# A nanobody against bacterial thioredoxin, change by change

Our target is bacterial thioredoxin: MANIIEANAATFDDLLTNDLPVVIDFWAPWCGPCRMLSPVVDEIAGELEGKIVVAKCNVDENQDLAMKYGVMSIPTIVMLKGGSEVMRSVGAVPKPKLKGDIEANL

Our starting nanobody is: DVQLVESGGGLVQPGGSLRLSCAASGFTFSSYVMGWFRQAPGKEREFIGAIGPKLGFAYYAVSEKGRFTISRDNSKNTLYLQMNSLRPEDTAVYYCAALDKESGRDFIEDNIDYWGQGTLVTVSS

The two are predicted to dock like this:
């Protein structure tokens, strides 16, 4: 099982300075589509272990952070390389599409 | 007493736009997940979308196709639905719904704490 980091104010600087690309899942407990996407994100994290860092950010607990990255709707996946956004995926999408988008930006 | 009062419904031509409002009272508006459902004649009530508490992060039913935008103004205790590019199949009664964030439940019809009485939108020539 891949290590999933909780993205919040305490952990975010380490995510931004990571040598690997970082994939952040912005979600909320009341969001059904977010709960459906979560296991897809877990699977991708395991399949790409060593190639990416995966984090999850609860927007109810981290509203300022979500707003900083322009997250307007959930679920939203944001991929960072060297602290800069290289890809985002909005909505609950099928695993092949999400994984393909991540792999294209490795 | 909790009230959700929808307004802004009416007759609009295909291709037109309409903005619905939902005035809320009797609860702490900013701490509730708010959203919209609709029910066309002879059909089941259909989820449109929801917006989270406080700053408000939204999600939408796949079927809305990017034509609808949900927003909230916590200073006015009001939820909005902006509808663009309206079609005859959007004809329905539109309902405001509220779910306490602390319930821990998904925003689905069976879990809703409070409902409005609805406002009729008719899209016709």

The site takes in thioredoxin's active-site stretch from Pro29 to Arg35, a patch from Val59 to Met67, and the loop from Val71 to Ile74. Numbering is sequential along each chain, with no antibody scheme applied.

Every structure and binding effect here comes from a prediction model, not a laboratory test. We compare each mutant with the parent, the best design so far.

## The binder's CDR2 and CDR3 loops

We begin with G56Y, whose predicted effect on binding is neutral. This CDR2 position trades a flexible glycine for a large aromatic ring, but neither version has a reliable placement on thioredoxin, so we have no contacts to interpret. We keep the parent.

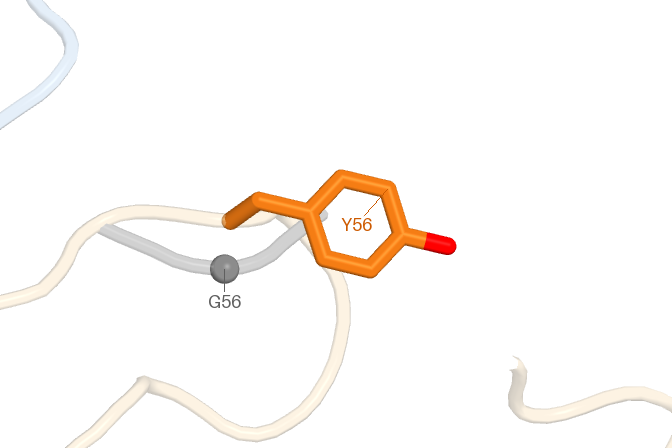
G56Y, with the old side chain gray and the new one orange; target residues are blue in close-ups, though none is near enough here. Dashes in these pictures mark polar contacts in a single prediction; only those that persist from model to model count as bonds in the text.

The D106G mutant shows essentially unchanged binding in the model. The change strips an acidic side chain from CDR3, and where the binder sits remains uncertain, so the parent stays.

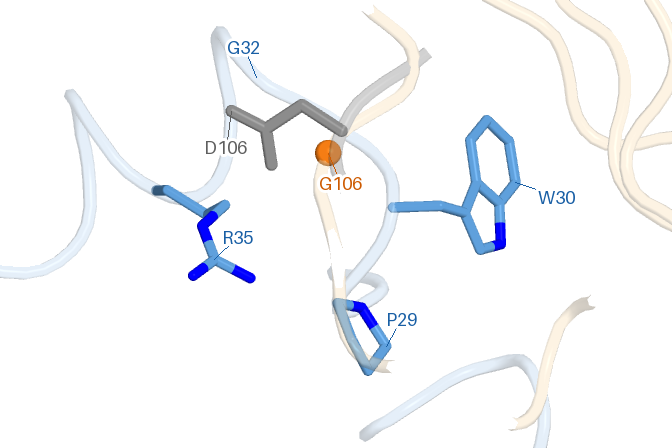
D106G beside target residues Pro29, Trp30, Gly32 and Arg35.

In terms of predicted binding, I51P is a step backward, and we drop it. Neither complex is dependable enough to tell us why. Proline restricts the backbone and lacks an amide hydrogen, so it may disturb the base of CDR2.

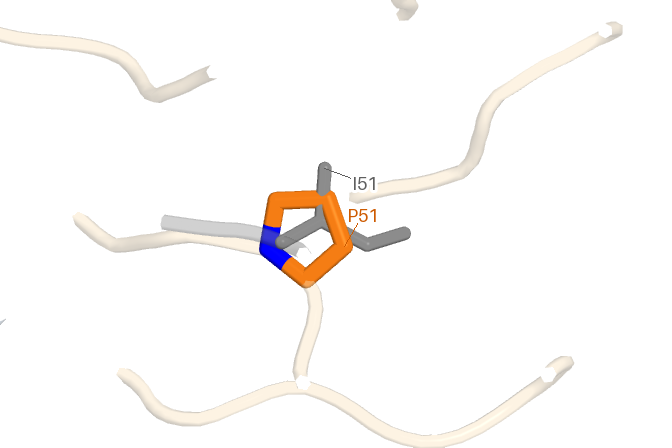
I51P, with the old binder laid onto the new pose and no target residue close enough to draw.

Following L55Y, computed binding is about the same. The CDR2 tyrosine rests against target Gln63 and Met67, whereas the leucine version cannot be placed with confidence. A plausible contact does not guarantee a better design, and we keep leucine.

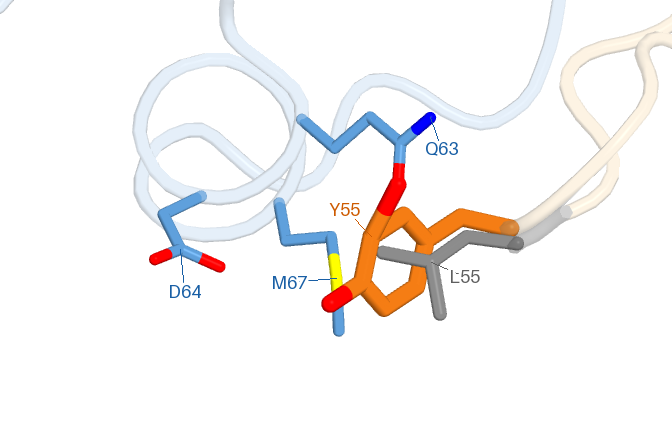
L55Y with target residues Gln63, Asp64 and Met67.

## Around the target's Trp30 and Asp60

Now K101L, which is predicted to help binding greatly. We move from an uncertain complex to a defined one, with Leu101 of CDR3 against target Asp60. You might expect lysine to suit an acidic neighbour, but perhaps a shorter, nonpolar side chain fits better and costs less to shield from water. This mutant becomes the parent.

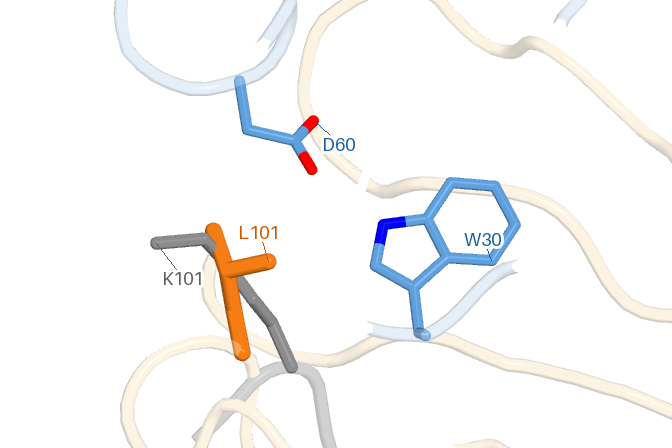
K101L with target residues Trp30 and Asp60.

V33Y yields a binder expected to grip the target far less firmly. The parent's Val33, in CDR1, lies against target Trp30; with tyrosine, the model no longer settles on a binding position. The ring is probably too large for the space, and valine stays.

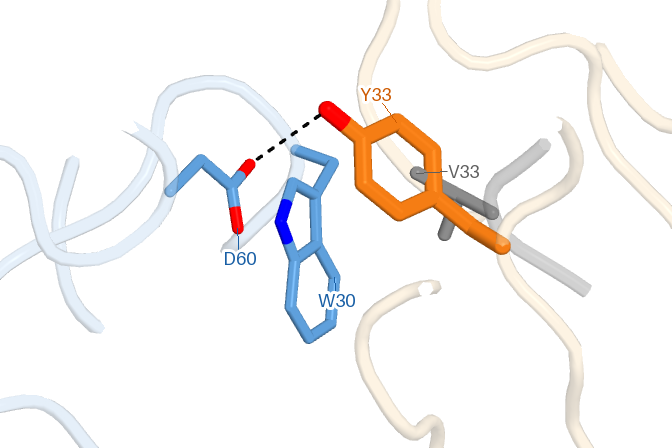
V33Y near target residues Trp30 and Asp60.

The modelled effect of V33I/D106E is neutral. Binder Ile33 still meets target Trp30, although binder Ala50 loses touch with it. In CDR3, the longer Glu106 keeps aspartate's contact with target Arg35 and also reaches Gly32. These conservative changes seem tolerated together, but neither is carried forward.

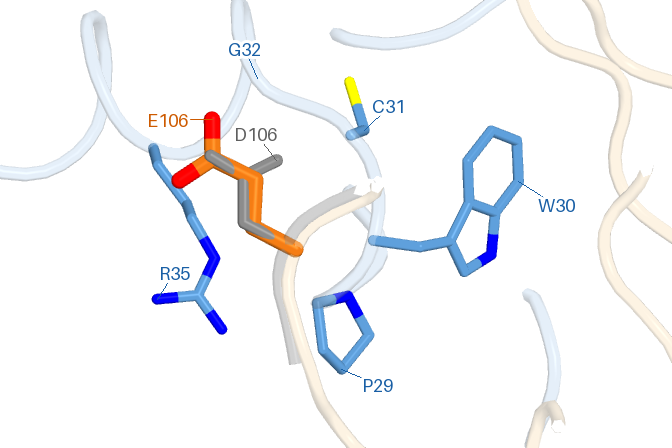
D106E with target residues Pro29 through Gly32 and Arg35.

## CDR2 and the target's Val59 to Ile74

The F57I/R105E mutant shows improved predicted binding and becomes the parent. Binder Ile57 nestles among the same target residues as the phenylalanine: Val59, Val71, Met72, Ser73 and Ile74. Binder residue 105 only grazes target Pro29, Trp30 and Arg35, before and after. Isoleucine may fit its largely hydrophobic pocket better, or removing a positive charge near Arg35 may help. We cannot credit either change alone.

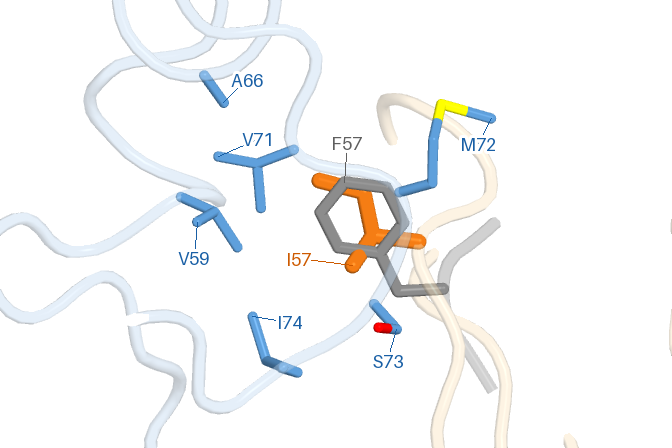
F57I among target residues Val59, Ala66 and Val71 through Ile74.

For computed binding, L55F is a step back from the parent. Phenylalanine touches target Gln63 and Met67 just as leucine does, but binder Lys54 loses target Asp60, and binder Ile57 loses target Val71. The ring may nudge its neighbours aside in this parent, although tyrosine is neutral in the starting design, so we should not rule out aromatics generally. Leucine stays.

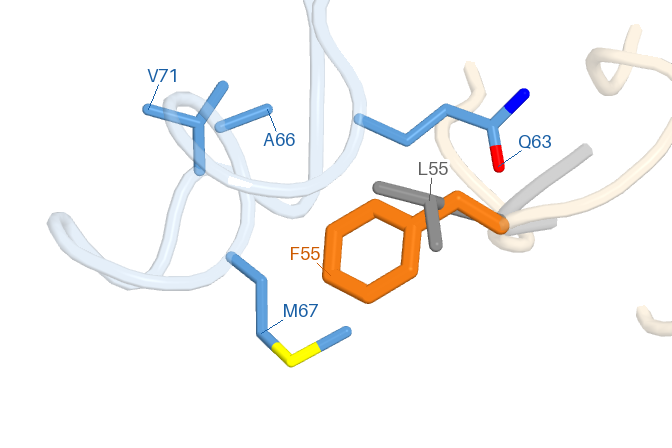
L55F with target residues Gln63, Ala66, Met67 and Val71.

Following A58T, the complex shows improved binding in the model. The backbone of binder Ala58 already hydrogen-bonds to that of target Ile74, and Thr58 extends the pairing to the backbone of target Met72. Threonine favors extended conformations, so it may help by shaping this stretch of CDR2 into a better partner strand. We carry it forward.

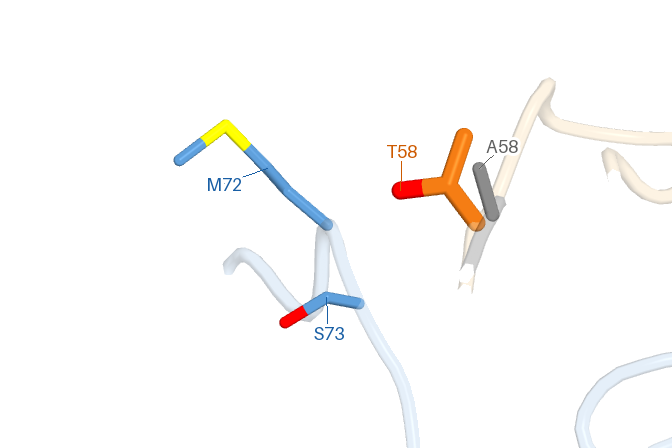
A58T alongside target residues Met72 and Ser73.

## The active-site stretch and the neighbouring pocket

Next is G104L, which looks binding-neutral in the prediction. This CDR3 residue keeps its backbone hydrogen bond to target Arg35, and the new side chain leans on target Pro29. The added contact brings no clear benefit, so we keep glycine.

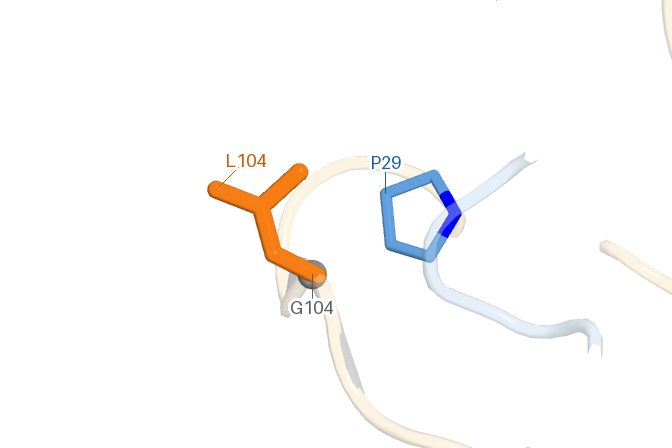
G104L next to target Pro29.

G104S gives a binder predicted to hold on about as firmly as the parent. Serine also touches target Pro29, while the backbone bond to Arg35 disappears. That bond may be dispensable, or the new contact may compensate. Again, the parent stands.

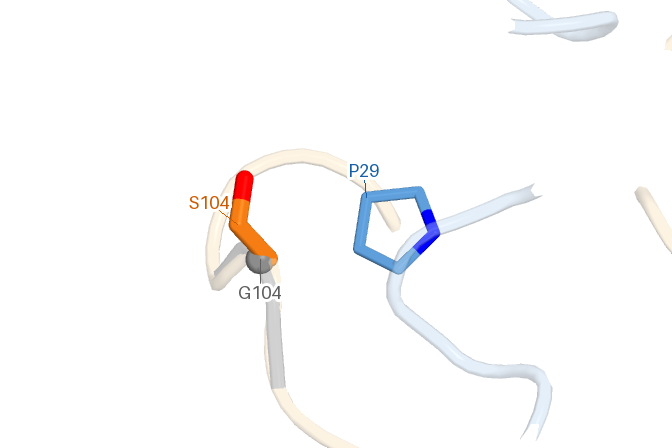
G104S next to target Pro29.

The effect of I57P is a large reduction in predicted binding, and we discard it. Proline retains target Val59, Met72, Ser73 and Ile74 but loses Val71, and binder Tyr59 loses its hydrogen bond to the backbone of target Trp30. Proline probably fills the pocket less well and distorts the strand that follows.

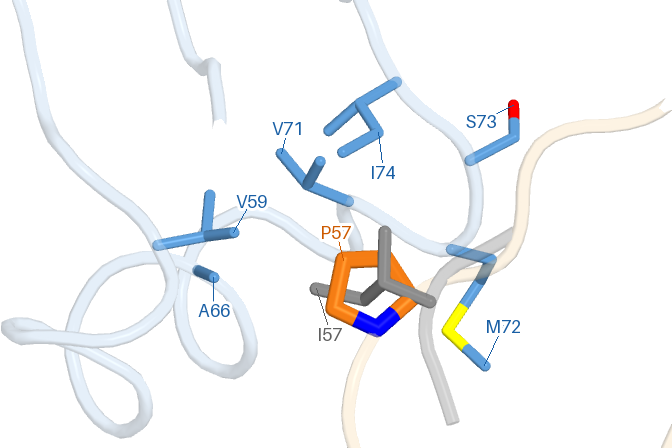
I57P among target residues Val59, Ala66 and Val71 through Ile74.

The A50E mutant shows greatly reduced binding in the model. Ala50 of CDR2 sits against target Trp30, and with glutamate no trustworthy arrangement of the complex emerges. A longer, charged side chain likely has neither room nor enough water beside that ring. We keep alanine.

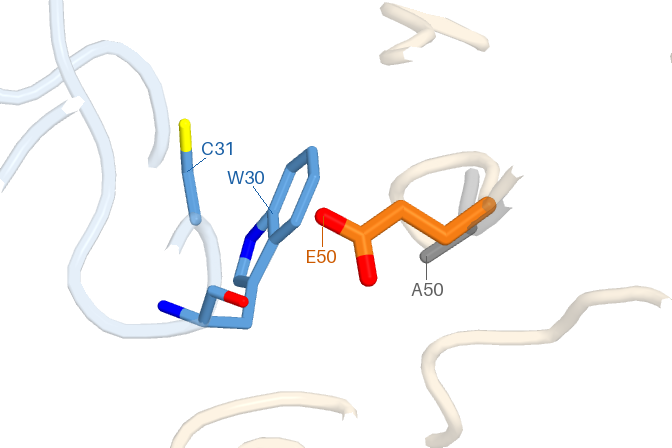
A50E with target residues Trp30 and Cys31.

In predicted binding, D106F is a long step backward. Binder Asp106 hydrogen-bonds to the backbone of target Gly32 and lies against Arg35; phenylalanine touches both but cannot make that bond. Binder Tyr59 and Gly104 also lose their hydrogen bonds to target Trp30 and Arg35, respectively, and binder Phe107 stops packing against Trp30. Since glycine, and glutamate alongside V33I, are neutral in earlier parents, the bulky ring may matter more than the missing aspartate. The parent stays.

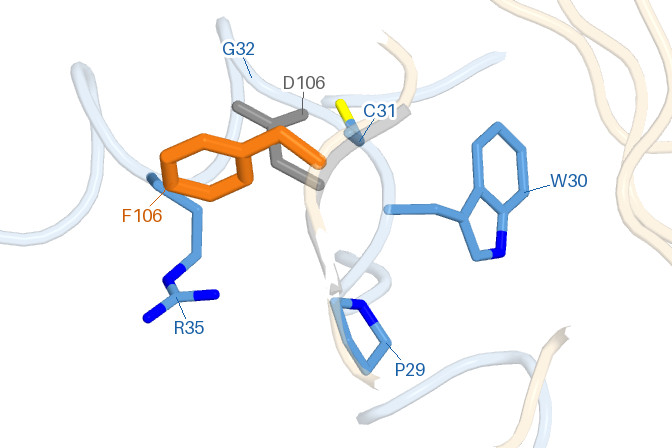
D106F with target residues Pro29 through Gly32 and Arg35.

## The rim and centre of the site

Following K54H/E105V, modelled binding is essentially unchanged. His54 in CDR2 keeps lysine's contacts with target Asp60 and Gln63 and adds a hydrogen bond to Asp60. Binder Val105, like the glutamate, merely brushes target Pro29, Trp30 and Arg35. Neither charge appears essential, although the changes could offset each other. We adopt neither.

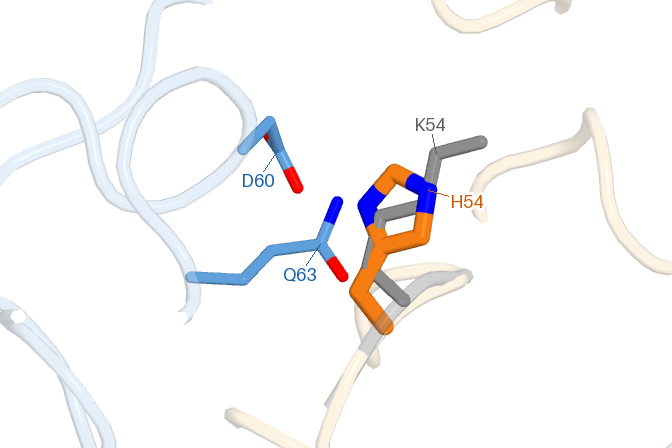
K54H with target residues Asp60 and Gln63.

V33M/I57W is predicted to hurt binding badly. Binder Met33 still touches target Trp30. Binder Trp57 keeps isoleucine's partners, reaches target Trp30, Gln63 and Ala66, and hydrogen-bonds to the backbone of Val71. Elsewhere, binder Leu101 gains contact with target Trp30, and binder Asp106 forms a salt bridge with target Arg35.

Yet binder Ala50, Leu55 and Lys54 lose target Trp30, Met67 and Gln63, respectively. The extra bulk may force a poorer overall fit despite the new contacts, though we cannot assign that to either change. We keep the parent.

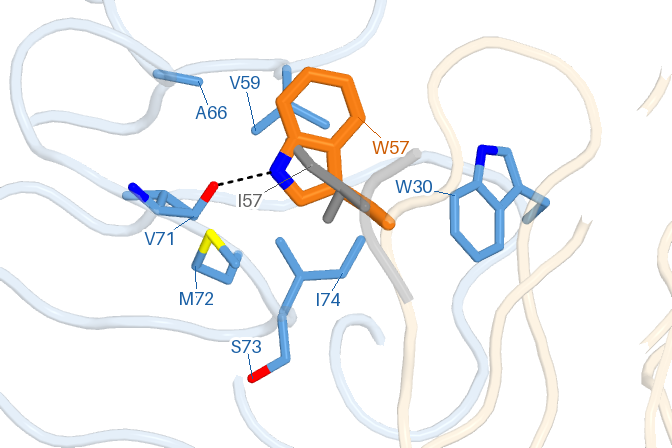
I57W among target residues Trp30, Val59, Ala66 and Val71 through Ile74.

## The whole interface

The best design overall carries F57I/A58T/K101L/R105E. It is predicted to bind far better than the start, with a confidently modelled interface.

Its sequence is: DVQLVESGGGLVQPGGSLRLSCAASGFTFSSYVMGWFRQAPGKEREFIGAIGPKLGITYYAVSEKGRFTISRDNSKNTLYLQMNSLRPEDTAVYYCAALDLESGEDFIEDNIDYWGQGTLVTVSS

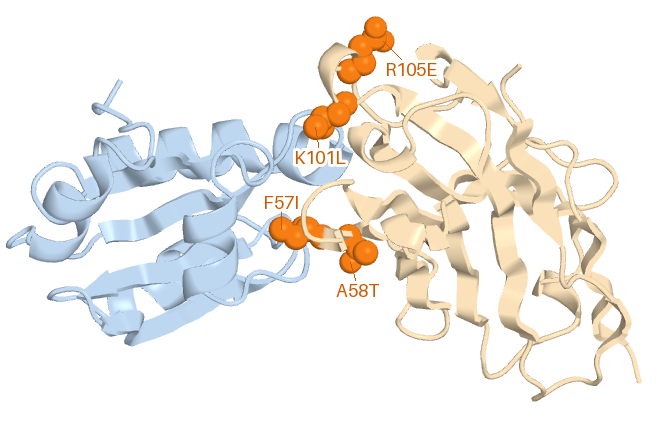
The final complex, with the target pale blue, the binder pale orange and side chains that differ from the start as orange spheres.

So what does thioredoxin want from a binder? Around its Trp30, the predictions favor compact, nonpolar side chains at binder positions 33 and 50. Binder Tyr59 and Phe107 also pack against that tryptophan and hydrogen-bond to its backbone, though neither is varied here. In CDR3, the predictions favor leucine over lysine at 101, against target Asp60, and accommodate an acidic residue at 106, beside target Gly32 and Arg35.

In CDR2, the favored arrangement has leucine at 55 against target Gln63 and Met67, a medium-sized hydrophobic residue at 57 between target Val59 and the Val71 to Ile74 loop, and threonine at 58 pairing with that loop's backbone. Binder positions 54, 104 and 105 appear more forgiving.

The predictions argue against proline at binder positions 51 and 57, tyrosine at 33, glutamate at 50, phenylalanine at 55 or 106, and enlarging 33 and 57 together. They favor side chains that fit the available space and leave their neighbours' contacts intact.